The target is a nucleotide excision repair endonuclease from Oceanospirillales, possibly a single domain of it.

Target sequence: MESLEAIKREIESYHQNYRHSDLNPPNVSDIYNLFPKGELGGGENSWPSTWPNNGLPGVYFIFDEDLVLLYVGKAKNLGSRLSSYFKYASDRTCRVKDTSWRVKPHFLLTASVDRFFEAPSLEEYLIEKLQPSHNSIGVRG

Starting antibody Fv, numbered sequentially along each chain: VH: EVQLVQSGAEVKKPGSSVKVSCKASGYSFRLFLTHWVRQAPGQGLEWIGYIFPYDGETKYAQKFQGRVTLTSDKSTSTAYMELSSLRSEDTAVYYCARGRLFQPIMDVWGQGTTVTVSS VL: DIQMTQSPSSLSASVGDRVTITCRASEHISGYLSWYQQKPGKVPKLLIYNANNLQEGVPSRFSGSGSGTDFTLTISSLQPEDVATYYCQHNYLGSYTFGQGTRLEIK

Structure prediction before any mutation:
């Protein structure tokens, strides 16, 4: 809960302090499970169901199996970006494409913004406030 | 199918405690909040609190702080609400509801458990 | 805890009327607000979340608006099946509070 509570607090603070009051809050998704045990294709918000905020601009959060935040990133299209990390294996389970992860990704969530130009600002704010372990090691190529 | 099924009705004396169960199915119970909400006869909805079963984190409405305890059992996907020092004004239908972590939303509700407090 | 005040407490309207229900928060909650419908003898049902997002399966005659402290639920053309009590509810800073409810009747 510590990482999730911090993410909730900082998104709320960013919205309250830096966004116009007439805008809706960023749309933060439920937790998406990349490795659902025995629930392949049947579970809500889990692999291989549609990515949360698919097609929308925003930020994404990658977690290990203990819900510890590993990485924050941004995208013009959140679905396309997540598909670049996570692919089908031959048995249709999730395969993590990027081998530079020191801790295996297990969960993710996304937060959409109204326009992509907000995403770099929100990403930088969240990286500074949350200090994700993998952002300083350049896991993205 | 996403479902929440609650334990049966309870009749209690003032000063006693009640423990209501809420069994979840059809979703990843440990990754969603479970809220508790009550409704006294003829009255509105009143939020009691939530639990996040993943780590047991709880939040309580100020009115219930000190009298309510929320717990869960991940192995049975069951949430529990225990309310102590019961008074007649605690007579109500008690609901559990699935909540999202980041949205002001309770999208699936249990059928409700009637608790009657009388001498 | 943040207090939520709805008005009116009850109202009666004709089929086809435009109906407006308001909700006021005691503190700024931005758009962290939802609307619920509870028909007699039924459990509550989510209608609107994040102030103006329509929940899947909810008729398009329902809409929400507002930000900050003042929020509105609108039914553009009242139908007989809309007889219910309507509740607003916030989630800001990890607490949840319902308004006292608005009972809607068809005259």
């Amino acid at each position: 809960m510590e990482s999730l509570e911090a993410i909730k607090r900082e998104i709320e603070s960013y919205h309250q302090n830096y966004r116009h009051s007439d805008l809706n809050p960023p749309n933060v998704s439920d937790i998406y499970n990349l490795f659902p045990k025995g629930e392949l294709g049947g579970g809500e918000n889990s692999w291989p169901s549609t990515w949360p905020n698919n097609g929308l601009p925003g930020v994404y959060f990658i977690f290990d199996e203990d819900l510890v935040l590993l990485y924050v990133g941004k995208a013009k299209n959140l679905g396309s970006r997540l598909s670049s990390y996570f692919k089908y294996a031959s048995d249709r389970t999730c395969r993590v494409k990027d081998t530079s992860w020191r801790v295996k990704p297990h969960f993710l969530l996304t937060a959409s913004v109204d326009r992509f130009f907000e995403a770099p600002s929100l990403e930088e704010y969240l990286i500074e406030k949350l200090q994700p372990s993998h952002n300083s090691i350049g896991v993205r190529g | 199918e996403v479902q929440l099924v609650q334990s049966g009705a309870e009749v209690k004396k003032p000063g006693s405690s009640v423990k209501v169960s809420c069994k979840a199915s059809g979703y990843s119970f440990r990754l969603f909040l479970t809220h508790w909400v009550r409704q006294a006869p003829g009255q509105g909805l009143e939020w009691i609190g939530y639990i996040f079963p993943y780590d047991g984190e709880t939040k309580y409405a100020q009115k219930f702080q000190g009298r309510v305890t929320l717990t869960s059992d991940k192995s049975t996907s069951t949430a529990y609400m225990e309310l102590s020092s019961l008074r007649s004004e605690d007579t109500a239908v008690y609901y559990c509801a699935r909540g999202r972590l980041f949205q002001p939303i309770m999208d699936v509700w249990g059928q409700g458990t009637t608790v009657t407090v009388s001498s | 805890d943040i207090q939520m005040t709805q008005s009116p407490s009850s109202l009666s309207a004709s089929v086809g009327d435009r109906v407006t229900i308001t909700c006021r928060a005691s503190e700024h909650i931005s758009g962290y607000l939802s609307w619920y419908q509870q028909k007699p003898g039924k459990v509550p049902k989510l209608l609107i979340y994040n102030a103006n997002n329509l929940q899947e399966g909810v008729p398009s005659r329902f809409s929400g608006s507002g930000s900050g402290t003042d929020f509105t639920l609108t039914i553009s053309s009242l139908q007989p099946e809309d007889v219910a009590t309507y509740y607003c509810q916030h989630n800001y800073l990890g607490s949840y509070t319902f308004g006292q409810g608005t009972r809607l009747e068809i005259k």

All structures and binding effects here are computed, not measured, and may be mistaken.

## Mutant 1: heavy-chain Leu31

Heavy-chain leucine 31, which rests against target Ile31 and Phe107, changes to lysine. Relative to the starting design, the current lead, the predicted outcome is a loss. Lysine leaves both partners and only grazes target Ser46. New light-chain contacts do not compensate, probably because a charged side chain suits this hydrophobic patch poorly.

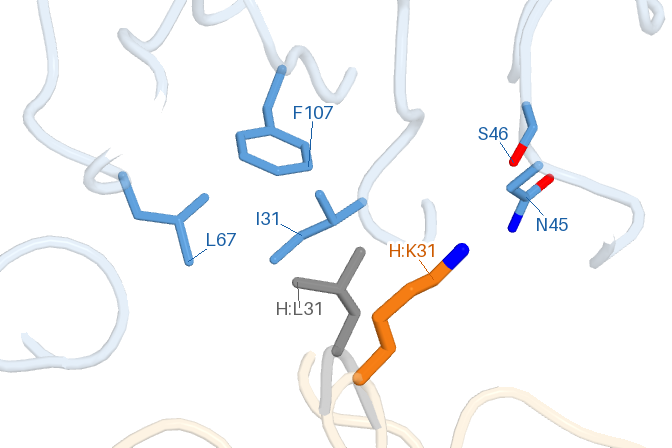
Heavy-chain leucine 31 (gray) to lysine (orange), with target residues including Ile31, Ser46 and Phe107 in blue. Here and below, any dashes link polar atoms that lie close in one sampled model; a bond that most other predictions lack is treated as absent in the text.

## Mutant 2: light-chain Tyr32

Light-chain tyrosine 32, lying against target Glu12, His15 and Pro25, becomes leucine. Predicted binding worsens. Leucine keeps only Pro25, apparently lacking the broad ring needed to reach the helix carrying the other two.

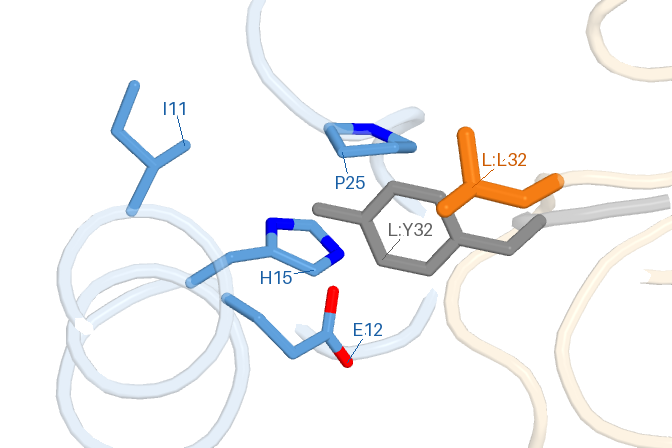
Light-chain tyrosine 32 to leucine, with target Glu12, His15 and Pro25.

## Mutant 3: light-chain Gly31

Light-chain glycine 31, which just brushes target Pro25, becomes leucine. The substitution produces no net change in modelled binding, and the lead stands. Leucine adds no real packing. Light-chain Tyr32 trades its Pro25 contact for a hydrogen bond to target Glu12, while light-chain Asn52 loses its bond to target Asn24.

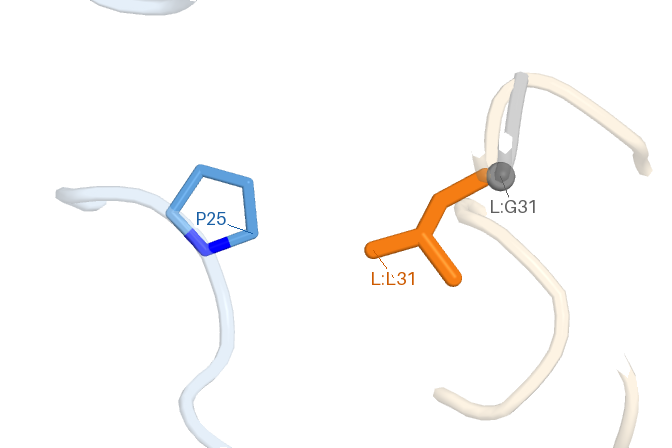
Light-chain glycine 31 to leucine near target Pro25, with the old binder laid onto the new pose.

## Mutant 4: heavy-chain Ser28

Heavy-chain serine 28, in marginal contact with target Glu39, becomes lysine. Interaction with the target is predicted to be disfavoured. Lysine hydrogen-bonds to the backbone of target Gly41, but heavy-chain Leu31 and Phe32 lose their packing on target Ile31 and Asp30. Accommodating the longer side chain may displace the loop.

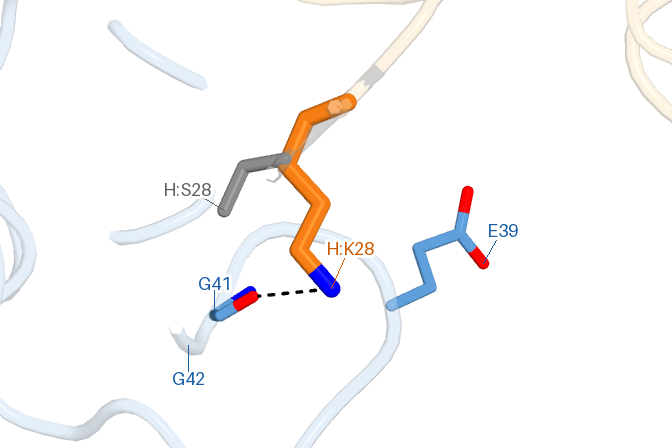
Heavy-chain serine 28 to lysine, with target Glu39, Gly41 and Gly42.

## Mutant 5: heavy-chain Leu31

Heavy-chain leucine 31, against target Ile31 and Phe107, now becomes isoleucine. Modelled binding is reduced. Isoleucine touches the same two residues, so the contacts do not explain the loss. Its branch next to the backbone may fit less comfortably.

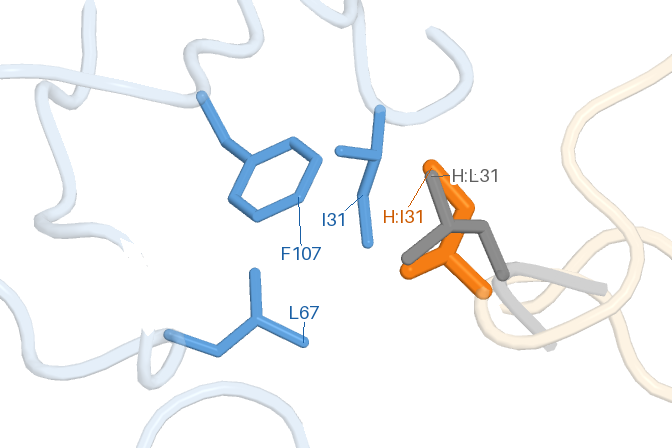
Heavy-chain leucine 31 to isoleucine, with target Ile31, Leu67 and Phe107.

## Mutant 6: heavy-chain Leu33

Heavy-chain leucine 33, which only skims target Met1, becomes phenylalanine. Binding is expected to be neither stronger nor weaker, and leucine stays. The ring does pack against Met1, but extra contact with a chain end that may be mobile seems worth little.

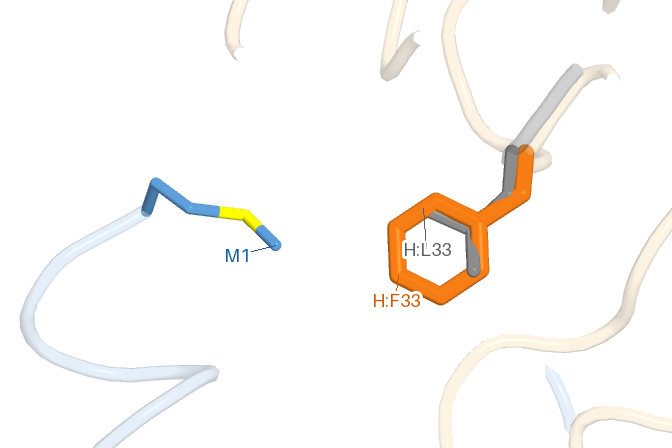
Heavy-chain leucine 33 to phenylalanine, with target Met1.

## Mutant 7: heavy-chain Phe102

Heavy-chain phenylalanine 102, nestled among target Leu4, Ile7, Lys8, Val28 and Leu109, becomes valine. Against the current lead, the computed outcome is a large loss. The complex can no longer be placed reliably. The ring probably anchors the antibody in a largely hydrophobic pocket that valine is too small to fill.

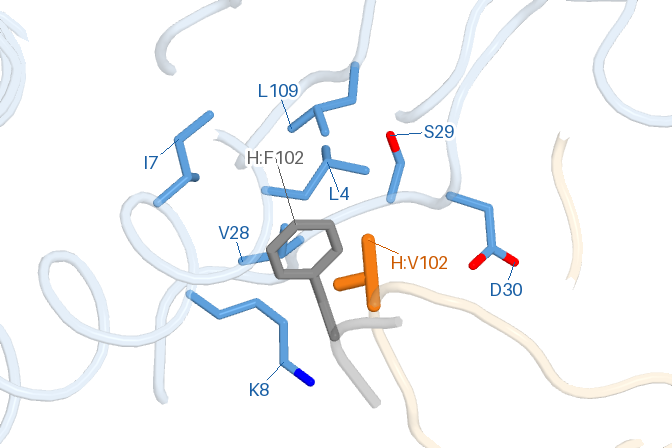
Heavy-chain phenylalanine 102 to valine, with target Leu4, Ile7, Lys8, Val28 and Leu109.

## Mutant 8: light-chain Tyr32

Light-chain tyrosine 32, spanning target Glu12, His15 and Pro25, becomes methionine. Predicted binding worsens sharply. No trustworthy binding geometry emerges, so new contacts cannot be assigned. Together with the leucine mutant, this suggests that hydrophobicity alone cannot replace tyrosine's flat ring.

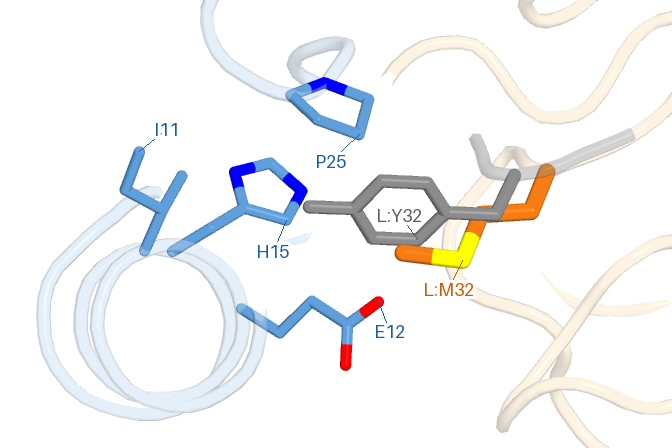
Light-chain tyrosine 32 to methionine, with target Glu12, His15 and Pro25.

## Mutant 9: heavy-chain Leu101

Heavy-chain leucine 101 touches target Ile31 and hydrogen-bonds through its backbone to target Lys8. Changing it to valine produces a large gain in predicted binding, and this mutant becomes the current lead. Valine packs against target Leu4 instead, and Lys8 now bonds to light-chain Tyr96. The shorter side chain may let the loop seat better against the target helix.

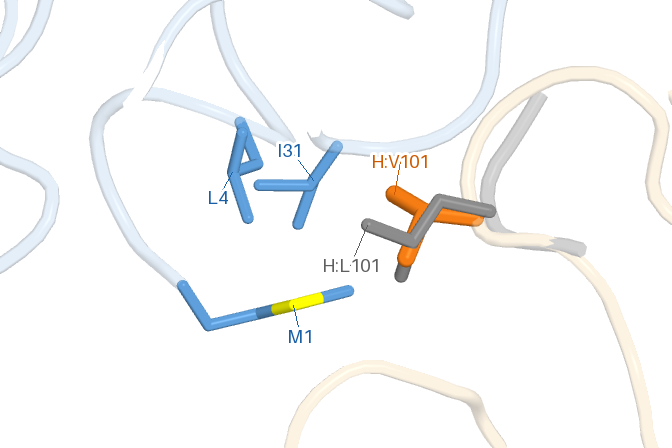
Heavy-chain leucine 101 to valine, with target Met1, Leu4 and Ile31.

## Mutant 10: light-chain Tyr32

With heavy-chain Val101 in place, light-chain tyrosine 32 again becomes leucine, starting from contacts with target Glu12, His15 and Pro25. The modelled interaction is strongly disfavoured. Leucine makes no lasting contact, and light-chain Asn52 and Tyr92 lose target Asn24 and Glu12. Heavy-chain Gln103 also drops a hydrogen bond, and a new salt bridge from heavy-chain Arg98 to target Glu44 is no remedy. The tyrosine appears to steady the surrounding interface.

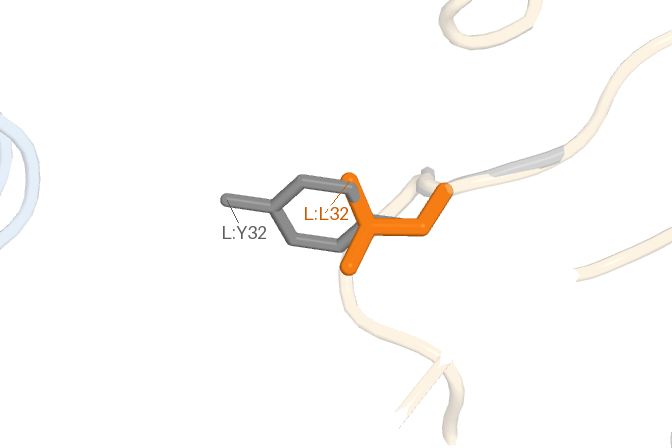
Light-chain tyrosine 32 to leucine, with the old binder laid onto the new pose.

## Mutant 11: heavy-chain Asp55

Heavy-chain aspartate 55, hydrogen-bonded to the backbone of target Met1, becomes phenylalanine. Predicted binding is maintained, and the lead keeps aspartate. The ring lies against target Met1 and Leu67, while heavy-chain Arg30 and Pro104 pick up target Glu39 and Lys8. This packing plausibly just offsets the lost bond.

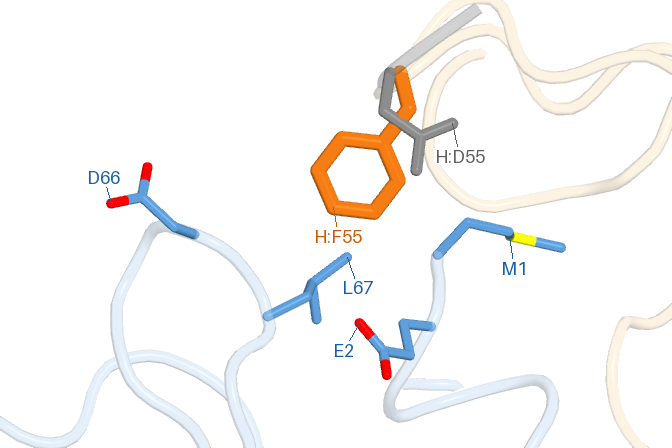
Heavy-chain aspartate 55 to phenylalanine, with target Met1 and Leu67.

## Mutant 12: heavy-chain Ser28

In the current lead, heavy-chain serine 28 lightly skirts the target loop from Glu39 to Gly43. There is reason to expect that changing it to lysine makes binding much weaker. The model finds no dependable arrangement of the complex. Both lysine mutants are consistent with too little room beside this glycine-rich loop, despite its acidic residues.

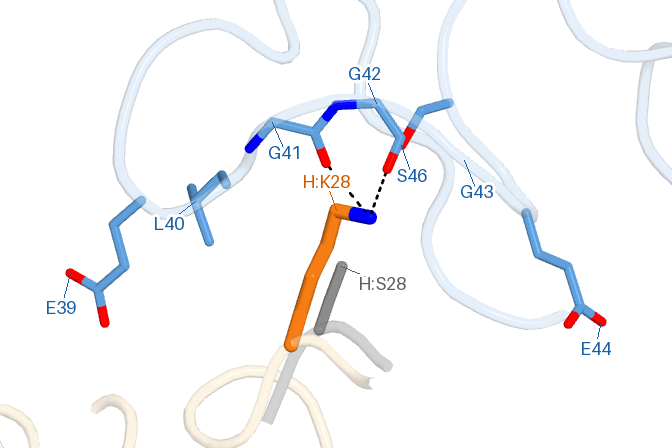
Heavy-chain serine 28 to lysine, with target Glu39 through Glu44.

## Mutant 13: heavy-chain Tyr54

Heavy-chain tyrosine 54, which packs against target Leu67 and Phe107 and hydrogen-bonds to the backbone of target Glu65, becomes phenylalanine. The predicted outcome is a gain, and the substitution joins the current lead. The ring keeps both hydrophobic partners and adds target Asp66. The hydroxyl's bond may not have repaid the cost of shedding water, or may have constrained the ring.

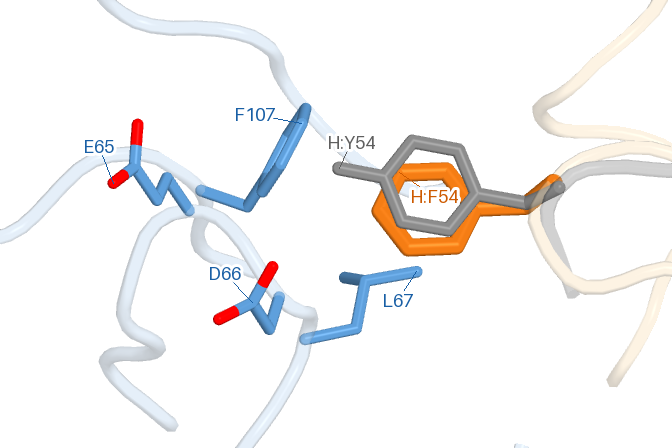
Heavy-chain tyrosine 54 to phenylalanine, with target Glu65, Asp66, Leu67 and Phe107.

## Mutant 14: light-chain Gly94

Light-chain glycine 94, which has no persistent target contact, becomes aspartate. Computed binding improves, and this substitution is also carried forward. Aspartate forms a salt bridge with target Lys8, although it sits near the like-charged target Glu5. Heavy-chain Phe102 loses target Leu4, and heavy-chain Gln103 loses its hydrogen bonds to target Asn27 and Val28. The new charge pair seems to outweigh these costs.

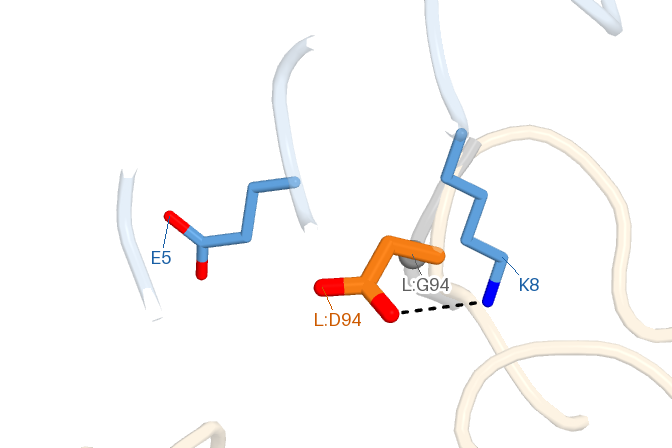
Light-chain glycine 94 to aspartate, with target Glu5 and Lys8.

## Mutant 15: heavy-chain Asp55

Heavy-chain aspartate 55, which touches target Met1 and bonds to its backbone, becomes isoleucine. Introduced into the current lead, this produces a loss in predicted binding. Isoleucine holds no steady contact, and heavy-chain Phe52 also lets go of Met1, though a few contacts form elsewhere. Unlike phenylalanine, isoleucine apparently gives up the hydrogen bond without supplying packing in return.

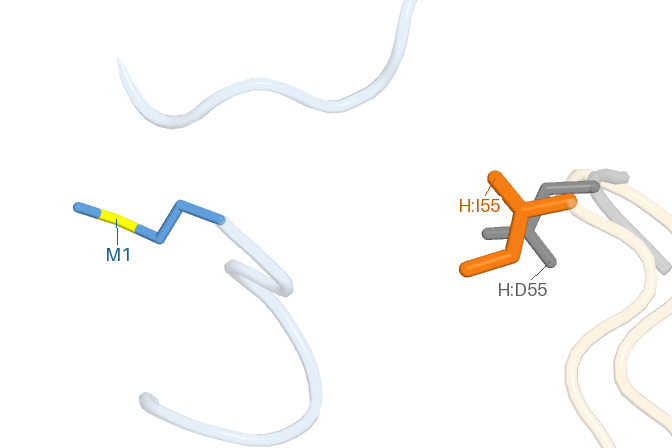
Heavy-chain aspartate 55 to isoleucine, with target Met1.

## Mutant 16: heavy-chain Phe54

Heavy-chain phenylalanine 54, against target Asp66, Leu67 and Phe107, becomes valine. Interaction is predicted to be strongly disfavoured. Valine scarcely reaches Leu67, which heavy-chain Phe52 also loses, and further contacts with target Leu4 and Gln16 lapse. Heavy-chain Phe102 and Gln103 recover their earlier partners, but that is not enough. This patch probably needs the reach of an aromatic ring.

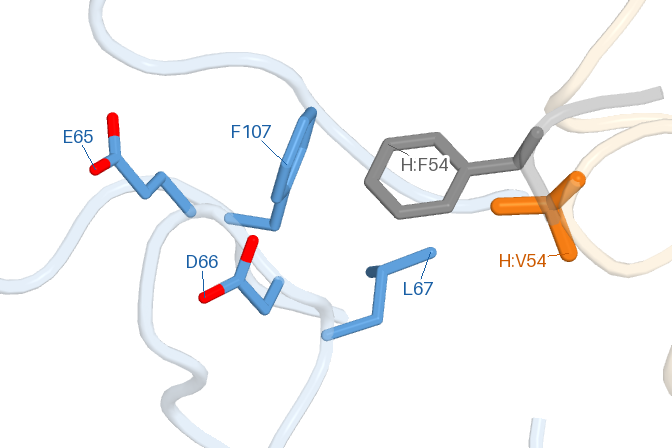
Heavy-chain phenylalanine 54 to valine, with target Asp66, Leu67 and Phe107.

## The resulting design

The best design is mutant 14, combining heavy-chain leucine 101 to valine, heavy-chain tyrosine 54 to phenylalanine and light-chain glycine 94 to aspartate. It is predicted to bind far better than the starting design, with a confidently modelled interface.

Final sequence: VH: EVQLVQSGAEVKKPGSSVKVSCKASGYSFRLFLTHWVRQAPGQGLEWIGYIFPFDGETKYAQKFQGRVTLTSDKSTSTAYMELSSLRSEDTAVYYCARGRVFQPIMDVWGQGTTVTVSS VL: DIQMTQSPSSLSASVGDRVTITCRASEHISGYLSWYQQKPGKVPKLLIYNANNLQEGVPSRFSGSGSGTDFTLTISSLQPEDVATYYCQHNYLDSYTFGQGTRLEIK

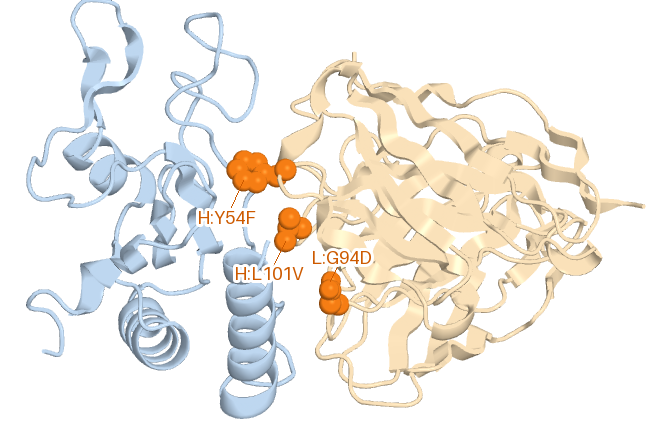
The final complex, with the target in pale blue, the binder in pale orange and the side chains that differ from the start as orange spheres.

## What the target asks of a binder

The predictions favour aromatic rings at three sites: heavy-chain Phe102 among target Ile7, Lys8, Val28 and Leu109; light-chain Tyr32 across target Glu12, His15 and Pro25; and heavy-chain Phe54, preferred to tyrosine, on target Leu67 and Phe107. Every non-aromatic replacement tried at these positions weakens modelled binding.

Around them, the predictions favour a compact valine at heavy-chain 101 beside target Leu4, leucine at heavy-chain 31 against target Ile31 and Phe107, and aspartate at light-chain 94 to pair with target Lys8. Heavy-chain 55 seems to need a hold on target Met1, whether by aspartate's hydrogen bond or phenylalanine's packing.

They argue against lysine at heavy-chain 28 or 31 and isoleucine at heavy-chain 31 or 55. Added bulk at heavy-chain 33 or light-chain 31 brings no predicted benefit.